A lone tryptophan stands out among the aromatic and arginine side chains on the helices of this target, the cytochrome c oxidase assembly factor 6 homolog from Coemansia. The binder is a nanobody, and each mutant is compared with the baseline, the best design so far. Every structure and every verdict on binding here comes from prediction, not measurement.

Target sequence: MSEKTPIPSREERQQCHLARDAYLACLDKSGIDDPSKAGAACDGLRQKVFGTCPESWATYFLQLRAMQKKKERDMEQTAKRLGH

Starting nanobody: QVQLVESGGGLVQAGDSLRLSCAASGRTSSTYIDGWFRQALGKEREFVAVIIDSFGLIYYTDSVKGRFTISRDNAKNTVYLQMNSLKPEDTAVYYCARIANPDIATIFDAEDYDYWGQGTQVTVSS

Structure prediction before any mutation:
């Protein structure tokens, strides 16, 4: 299934990248770690990502961000324990 | 530091199969992407295949779809390229490569990969 997906052109990848950055910045400014719990916040930017990027890429971006946010929380917890 | 070592290249006849292996060693980030590129004599290095195993994403360049299969054995830290129905136009040096901190938009361009193997020659005679 995935091997039949066309490779986006360089221009299409650049537009997808810009849409992704705008959406993730909105989530960051809104303090949202889990986009599934965002409600209506950043909805327009989310829809632009899914309209500009392959759906599998949009899913990948969000999963990678969730992993990075979890790492940041874990590192903060470890630093607090070592600081005491 | 990641080291990548390819093996499995050689001289074969059209229609034959080969399996290339790329063994990775050394420390790497928890997220990385492995891919295969090739370079024919007098040409630029071109994308062949890439696997993002944890997300189930696999891409091939059009000229190899249906003939080549990329796979990964995580226990061995090894990525494979099974090449079936080989053609003379598949003749090239094949390289494996890794992006240590990947962005999926960059997986198709050789200049965005951080680590490269030494390459293995595949020659397909008619």
């Amino acid at each position: 299934m995935s091997e039949k997906t066309p490779i986006p052109s360089r221009e299409e990848r650049q537009q997808c990248h810009l849409a992704r950055d705008a959406y993730l910045a909105c989530l960051d400014k809104s303090g949202i770690d889990d986009p599934s719990k965002a409600g209506a916040a950043c909805d327009g930017l989310r829809q632009k990502v899914f309209g500009t990027c392959p759906e599998s890429w949009a899913t990948y971006f969000l999963q990678l961000r969730a992993m990075q946010k979890k790492k940041e929380r874990d590192m903060e917890q470890t630093a607090k324990r070592l600081g005491h | 530091q990641v080291q990548l070592v390819e093996s499995g290249g050689g001289l074969v006849q059209a229609g034959d199969s080969l399996r290339l292996s790329c063994a990775a060693s050394g420390r790497t980030s928890s997220t990385y992407i492995d891919g295969w590129f090739r370079q024919a004599l007098g040409k630029e290095r071109e994308f062949v295949a890439v696997i993002i195993d944890s997300f189930g994403l696999i891409y091939y360049t059009d000229s190899v779809k249906g003939r080549f299969t990329i796979s990964r054995d995580n226990a061995k830290n090894t990525v494979y390229l099974q090449m079936n129905s080989l053609k003379p136009e598949d003749t090239a040096v094949y390289y494996c490569a890794r992006i240590a901190n990947p962005d999926i938009a960059t997986i198709f361009d050789a200049e965005d990969y951080d680590y490269w193997g030494q390459g293995t020659q595949v020659t397909v005679s008619s």

Residues are numbered sequentially along each chain, not by an antibody scheme.

What does Leu57Phe + Ile104Val + Ile107Met do to the starting nanobody?

It is predicted to boost binding and becomes the baseline. The starting design has no reliable placement on the target. Now Phe57 in CDR2 lies against target Ser56 and Trp57, while in CDR3, Val104 meets target Trp57, Tyr60 and Phe61, and Met107 also touches the tryptophan. Covering this aromatic patch with nonpolar side chains probably helps, though no single mutation can take the credit.

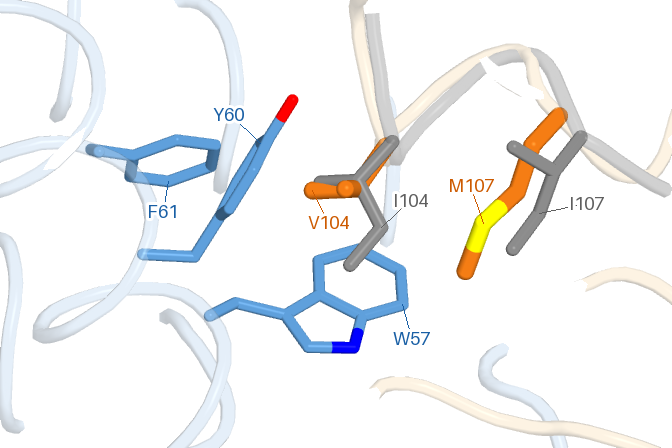
Ile104Val and Ile107Met beside target Trp57, Tyr60 and Phe61, with old side chains gray, new ones orange and target residues blue. Throughout, dashed lines are the polar contacts of just the one model drawn; the discussion ignores those that don't recur across predictions.

How does Tyr59His + Asp103Glu + Ala105Leu fare?

It ranks far lower. In the baseline, Tyr59 touches target Ile7 and hydrogen-bonds to target Trp57, Asp103 forms a salt bridge with target Arg20, and Ala105 makes a backbone hydrogen bond to target Arg13. The mutant cannot be placed reliably, and disturbing any of these could be responsible.

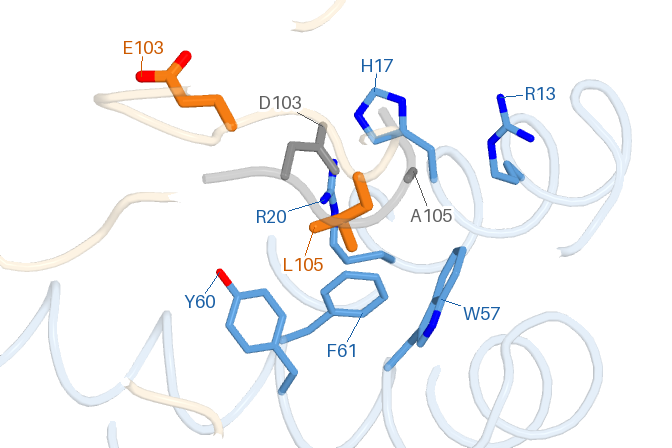
Ala105Leu and Asp103Glu, laid onto the baseline pose, near target Arg13, His17 and Arg20.

What follows from Phe57Leu + Val104Ile?

The mutant comes out behind in the prediction. Both positions cover target Trp57 in the baseline, and restoring their starting residues leaves the pose uncertain again. The binder's Met107 is evidently not enough by itself.

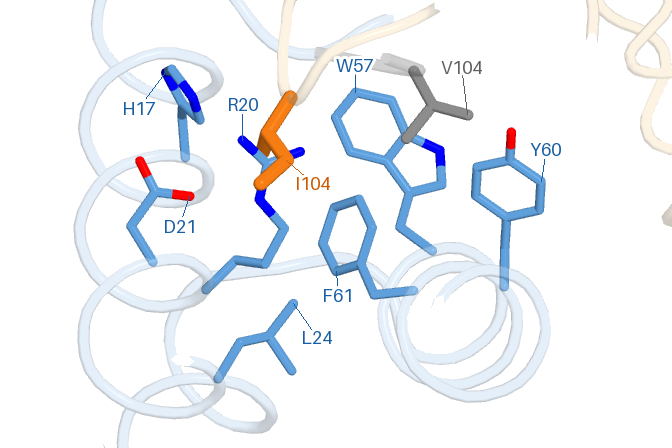
Val104Ile, overlaid on the baseline pose, near target Trp57, Tyr60 and Phe61.

What about Tyr59Leu alone?

It is predicted to diminish binding sharply, and no dependable pose remains. Leucine is nonpolar enough for target Ile7, but it lacks tyrosine's reach and hydroxyl. That suggests the ring, the hydrogen bond to target Trp57, or both are important.

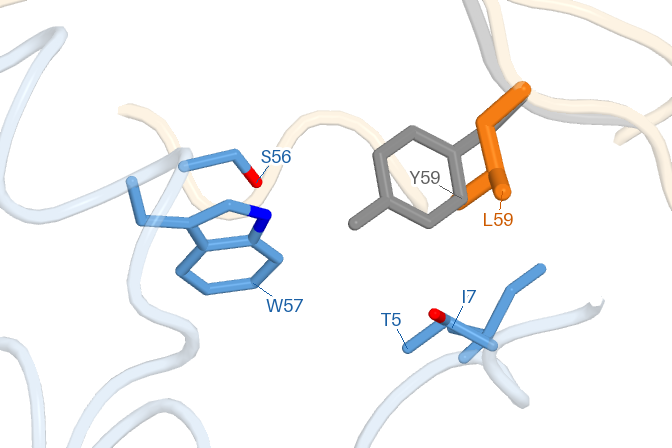
Tyr59Leu, superimposed on the baseline pose, near target Ile7 and Trp57.

Where does Pro102Phe + Val104Ile land?

It ranks lower, with no settled placement. In the baseline, Pro102 rests on target Tyr60 and Val104 sits on the aromatic patch. Proline restricts the backbone, so replacing it may loosen CDR3, but the larger isoleucine could also contribute.

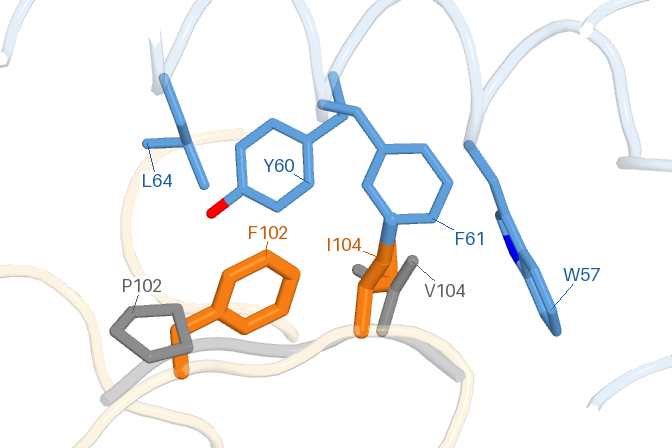
Pro102Phe and Val104Ile beside target Trp57, Tyr60, Phe61 and Leu64.

What does Ala105Ile do by itself?

This mutant is much less likely to bind, by the model. Alanine's backbone bonds to target Arg13, whereas the isoleucine version finds no convincing pose. A backbone bond needs no particular side chain, so the contacts do not explain the drop.

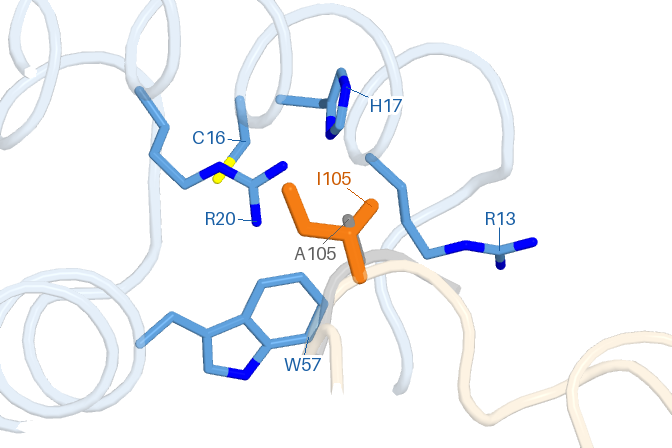
Ala105Ile among target Arg13, Cys16, His17, Arg20 and Trp57.

And Ala105Gln + Met107Gln?

It falls far behind in the prediction, and its placement is uncertain. Polar amides replace the alanine beside target Arg13 and the methionine on target Trp57. Burying an amide without a hydrogen-bond partner is costly, which could apply at either position.

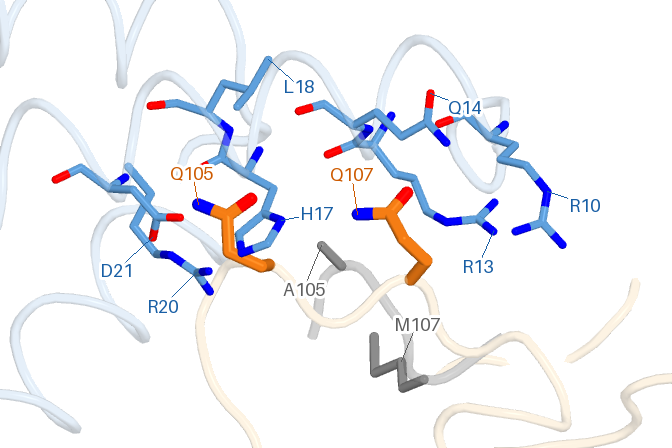
Ala105Gln and Met107Gln, laid onto the baseline pose, near target Arg13, Gln14, His17 and Arg20.

What is the effect of Asp112Glu?

It is predicted to diminish binding. Asp112 in CDR3 has no lasting contact with the target, yet lengthening it unsettles the pose. The contacts offer no explanation.

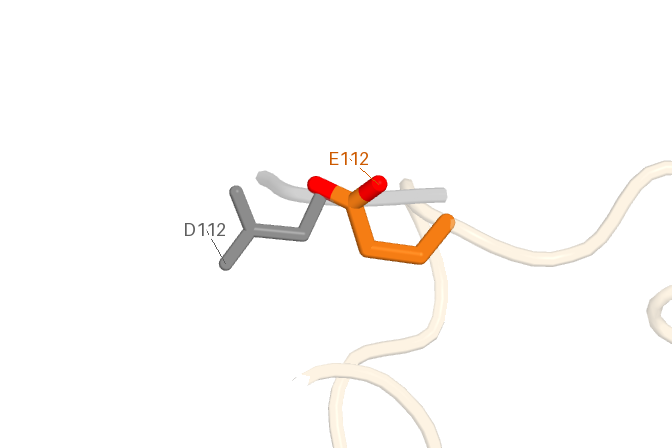
Asp112Glu, with no target residue close enough to draw.

How does Val104Pro + Ala105Leu + Asp109Glu compare?

It ranks lower and lacks a trustworthy pose. The baseline has Val104 on the aromatic patch, Ala105 bonded to target Arg13, and Asp109 in salt bridges with target Arg10 and Arg13. Proline might reshape the loop carrying them all, but the effects cannot be separated.

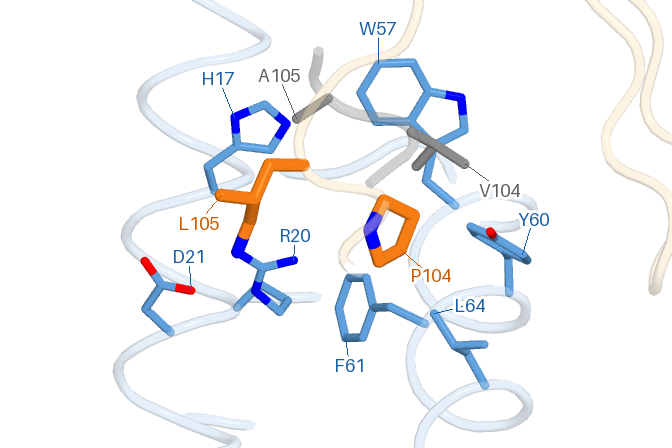
Val104Pro and Ala105Leu near target His17, Arg20, Trp57, Tyr60 and Phe61.

What happens with Ile52Leu?

The modelled interface improves, and the mutation is carried forward. Both side chains lean on target Tyr60 from CDR2. With leucine, binder Phe57 also reaches that tyrosine, and binder Pro102 gains a backbone hydrogen bond to it. Moving the side chain's branch point seems to let the neighbors settle around the ring.

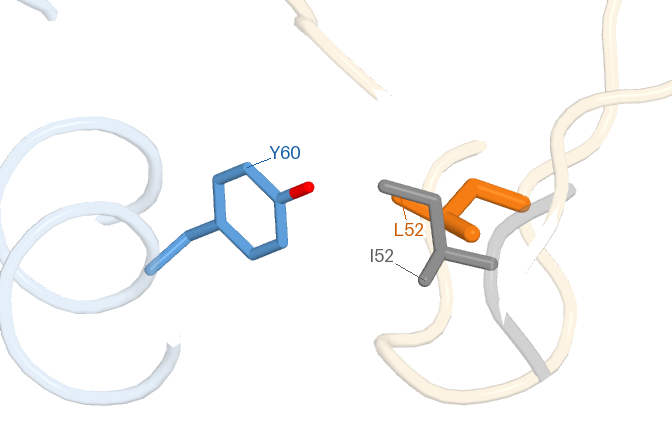
Ile52Leu beside target Tyr60.

What comes of Asp53Glu + Asn101Asp + Ala105Ile?

The mutant ranks lower. Ile105 keeps the backbone bond to target Arg13 and adds packing against target Arg13, Cys16, His17, Trp57 and Phe61. Binder positions 53 and 101 make no persistent contact before or after, so the contacts leave the loss unexplained.

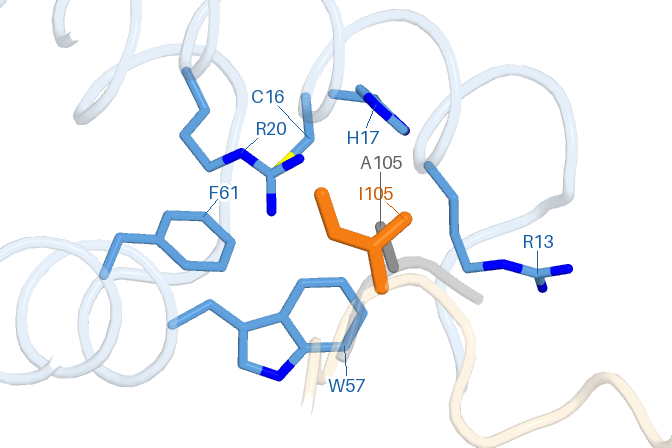
Ala105Ile with target Arg13, Cys16, His17, Trp57 and Phe61.

What comes of Ile99Lys + Ala105Ile?

This pair is predicted to boost binding greatly and becomes the baseline. Ile105 trades alanine's backbone bond for packing against target Arg13, Cys16, His17, Arg20, Trp57 and Phe61, plausibly filling a hollow between helices. Binder Pro102 gains target Leu64, while binder Val104 leaves target Phe61.

Neither isoleucine nor lysine at binder position 99 steadily touches the target. Since Ala105Ile ranks lower in its earlier settings, the gain appears to depend on the combination, perhaps through Lys99 influencing the loop's shape.

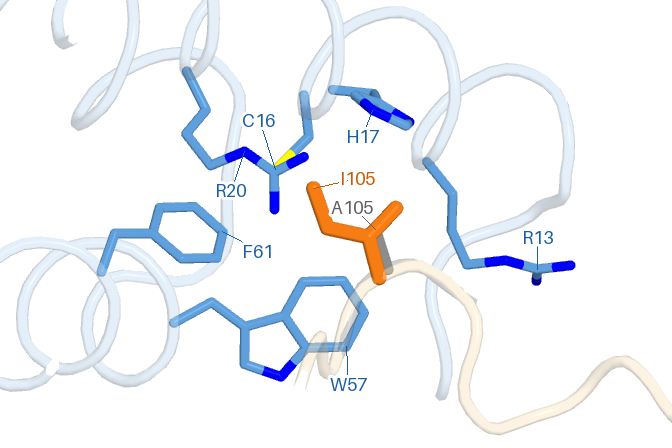
Ala105Ile amid target Arg13, Cys16, His17, Arg20, Trp57 and Phe61.

What does Asp109Glu do on its own?

The prediction is about unchanged, and the baseline keeps aspartate. Either acid pairs with target Arg10 and Arg13, whose flexible side chains presumably absorb the extra length.

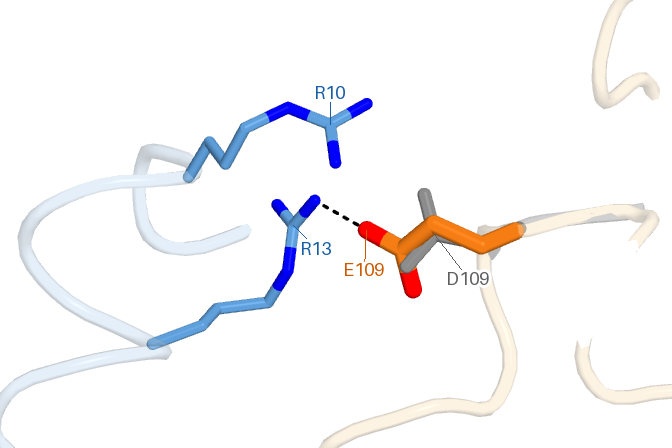
Asp109Glu beside target Arg10 and Arg13.

How does the design respond to Phe108Leu?

The modelled interface deteriorates badly. Phe108 in CDR3 spans target Ile7, Arg13 and Trp57, but leucine no longer reaches Ile7. Binder Tyr59 also loses its hydrogen bond to target Trp57, and a new salt bridge from binder Glu111 to target Arg10 does not compensate. The larger ring probably braces this corner.

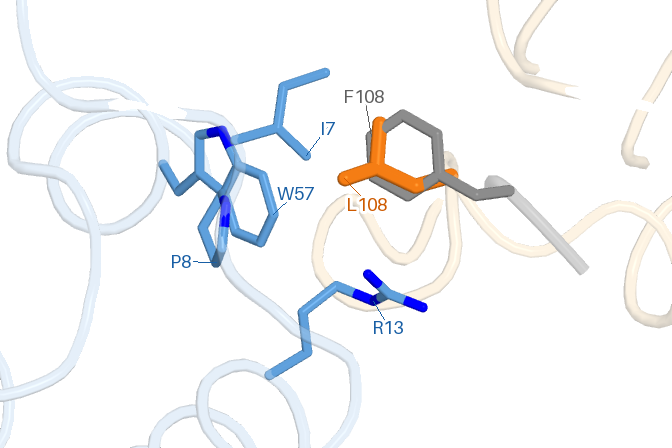
Phe108Leu near target Ile7, Pro8, Arg13 and Trp57.

What about Ser29Pro?

It ranks about level and is not kept. This CDR1 position has no sustained target contact with either residue, which fits the result.

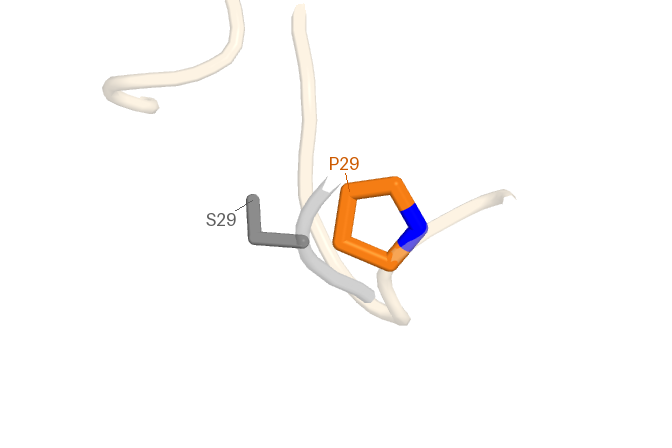
Ser29Pro, with no target residue near enough to show.

Where does Phe57Leu + Lys99Leu + Asp109Glu stand?

It comes out far behind in the prediction. Where binder Phe57 covers target Ser56, Trp57 and Tyr60, leucine only grazes the serine and tryptophan. Binder Pro102 loses target Leu64, and binder Val104 regains target Phe61. Glu109 keeps the salt bridges and is neutral alone, so suspicion falls on the lost ring or on Lys99Leu, although position 99 still makes no steady contact.

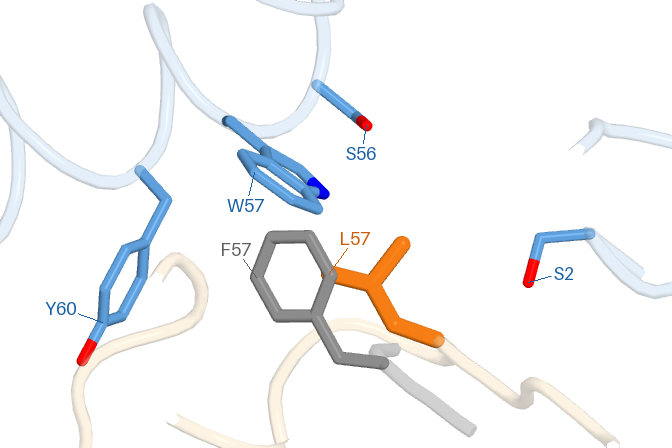
Phe57Leu beside target Ser56, Trp57 and Tyr60.

What results from Phe57Val + Tyr59Phe + Pro102Asp?

By the model, the mutant is far less likely to bind, and it has no clear pose. It removes a ring from the aromatic patch and the hydroxyl that likely bonds to target Trp57. It also puts a charge where proline meets target Tyr60 and Leu64. Any of these could hurt.

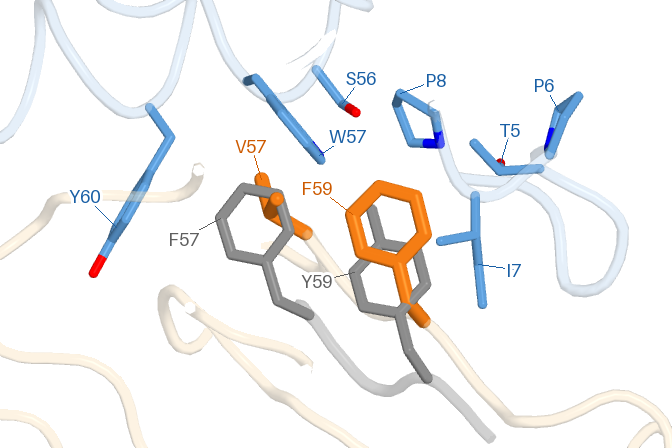
Phe57Val and Tyr59Phe near target Ile7, Ser56, Trp57 and Tyr60.

How does Phe57Glu fare?

It ranks lower. Glutamate hydrogen-bonds to target Ser56 but gives up the ring's packing on target Ser56, Trp57 and Tyr60, and binder Ile105 loses touch with target Phe61. A polar bond seems a poor exchange for covering aromatic surface.

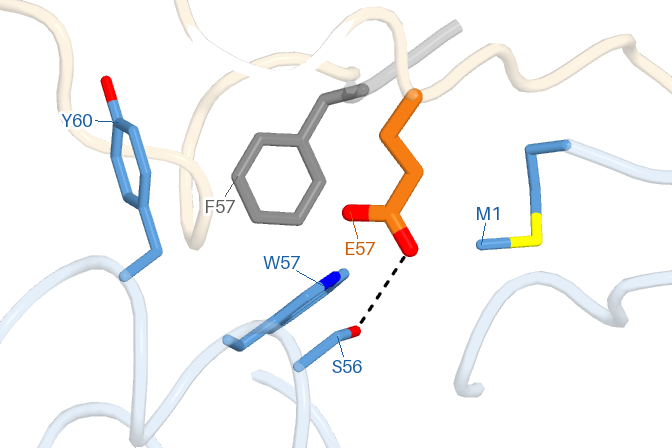
Phe57Glu beside target Ser56, Trp57 and Tyr60.

Which design is best overall?

It carries Ile52Leu + Leu57Phe + Ile99Lys + Ile104Val + Ala105Ile + Ile107Met, ranks far higher than the start, and has a confidently predicted interface.

Final nanobody: QVQLVESGGGLVQAGDSLRLSCAASGRTSSTYIDGWFRQALGKEREFVAVILDSFGFIYYTDSVKGRFTISRDNAKNTVYLQMNSLKPEDTAVYYCARKANPDVITMFDAEDYDYWGQGTQVTVSS

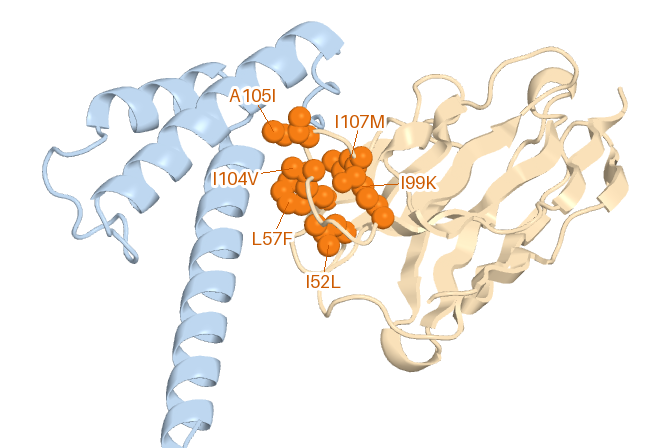
The final complex, target pale blue and binder pale orange, with side chains that differ from the start as orange spheres.

What does this target want from a binder?

The predictions favor a nonpolar cover over target Trp57 and Tyr60, built from Leu52, Phe55 and Phe57 in CDR2 and Pro102, Val104, Met107 and Phe108 in CDR3. They prefer rings at binder positions 57 and 108, and at 59 a tyrosine that can both touch target Ile7 and hydrogen-bond to target Trp57. Binder Ile105 is favored between the helices in the company of Leu52 and Lys99. Acids at binder positions 103 and 109 meet the target's arginines, with aspartate or glutamate serving at 109.

The predictions argue against replacing those rings with leucine, putting an acid at binder position 57, or lengthening binder Asp112. They also caution against judging a mutation by its contacts alone, since the same side chain can fare very differently as its neighbors change.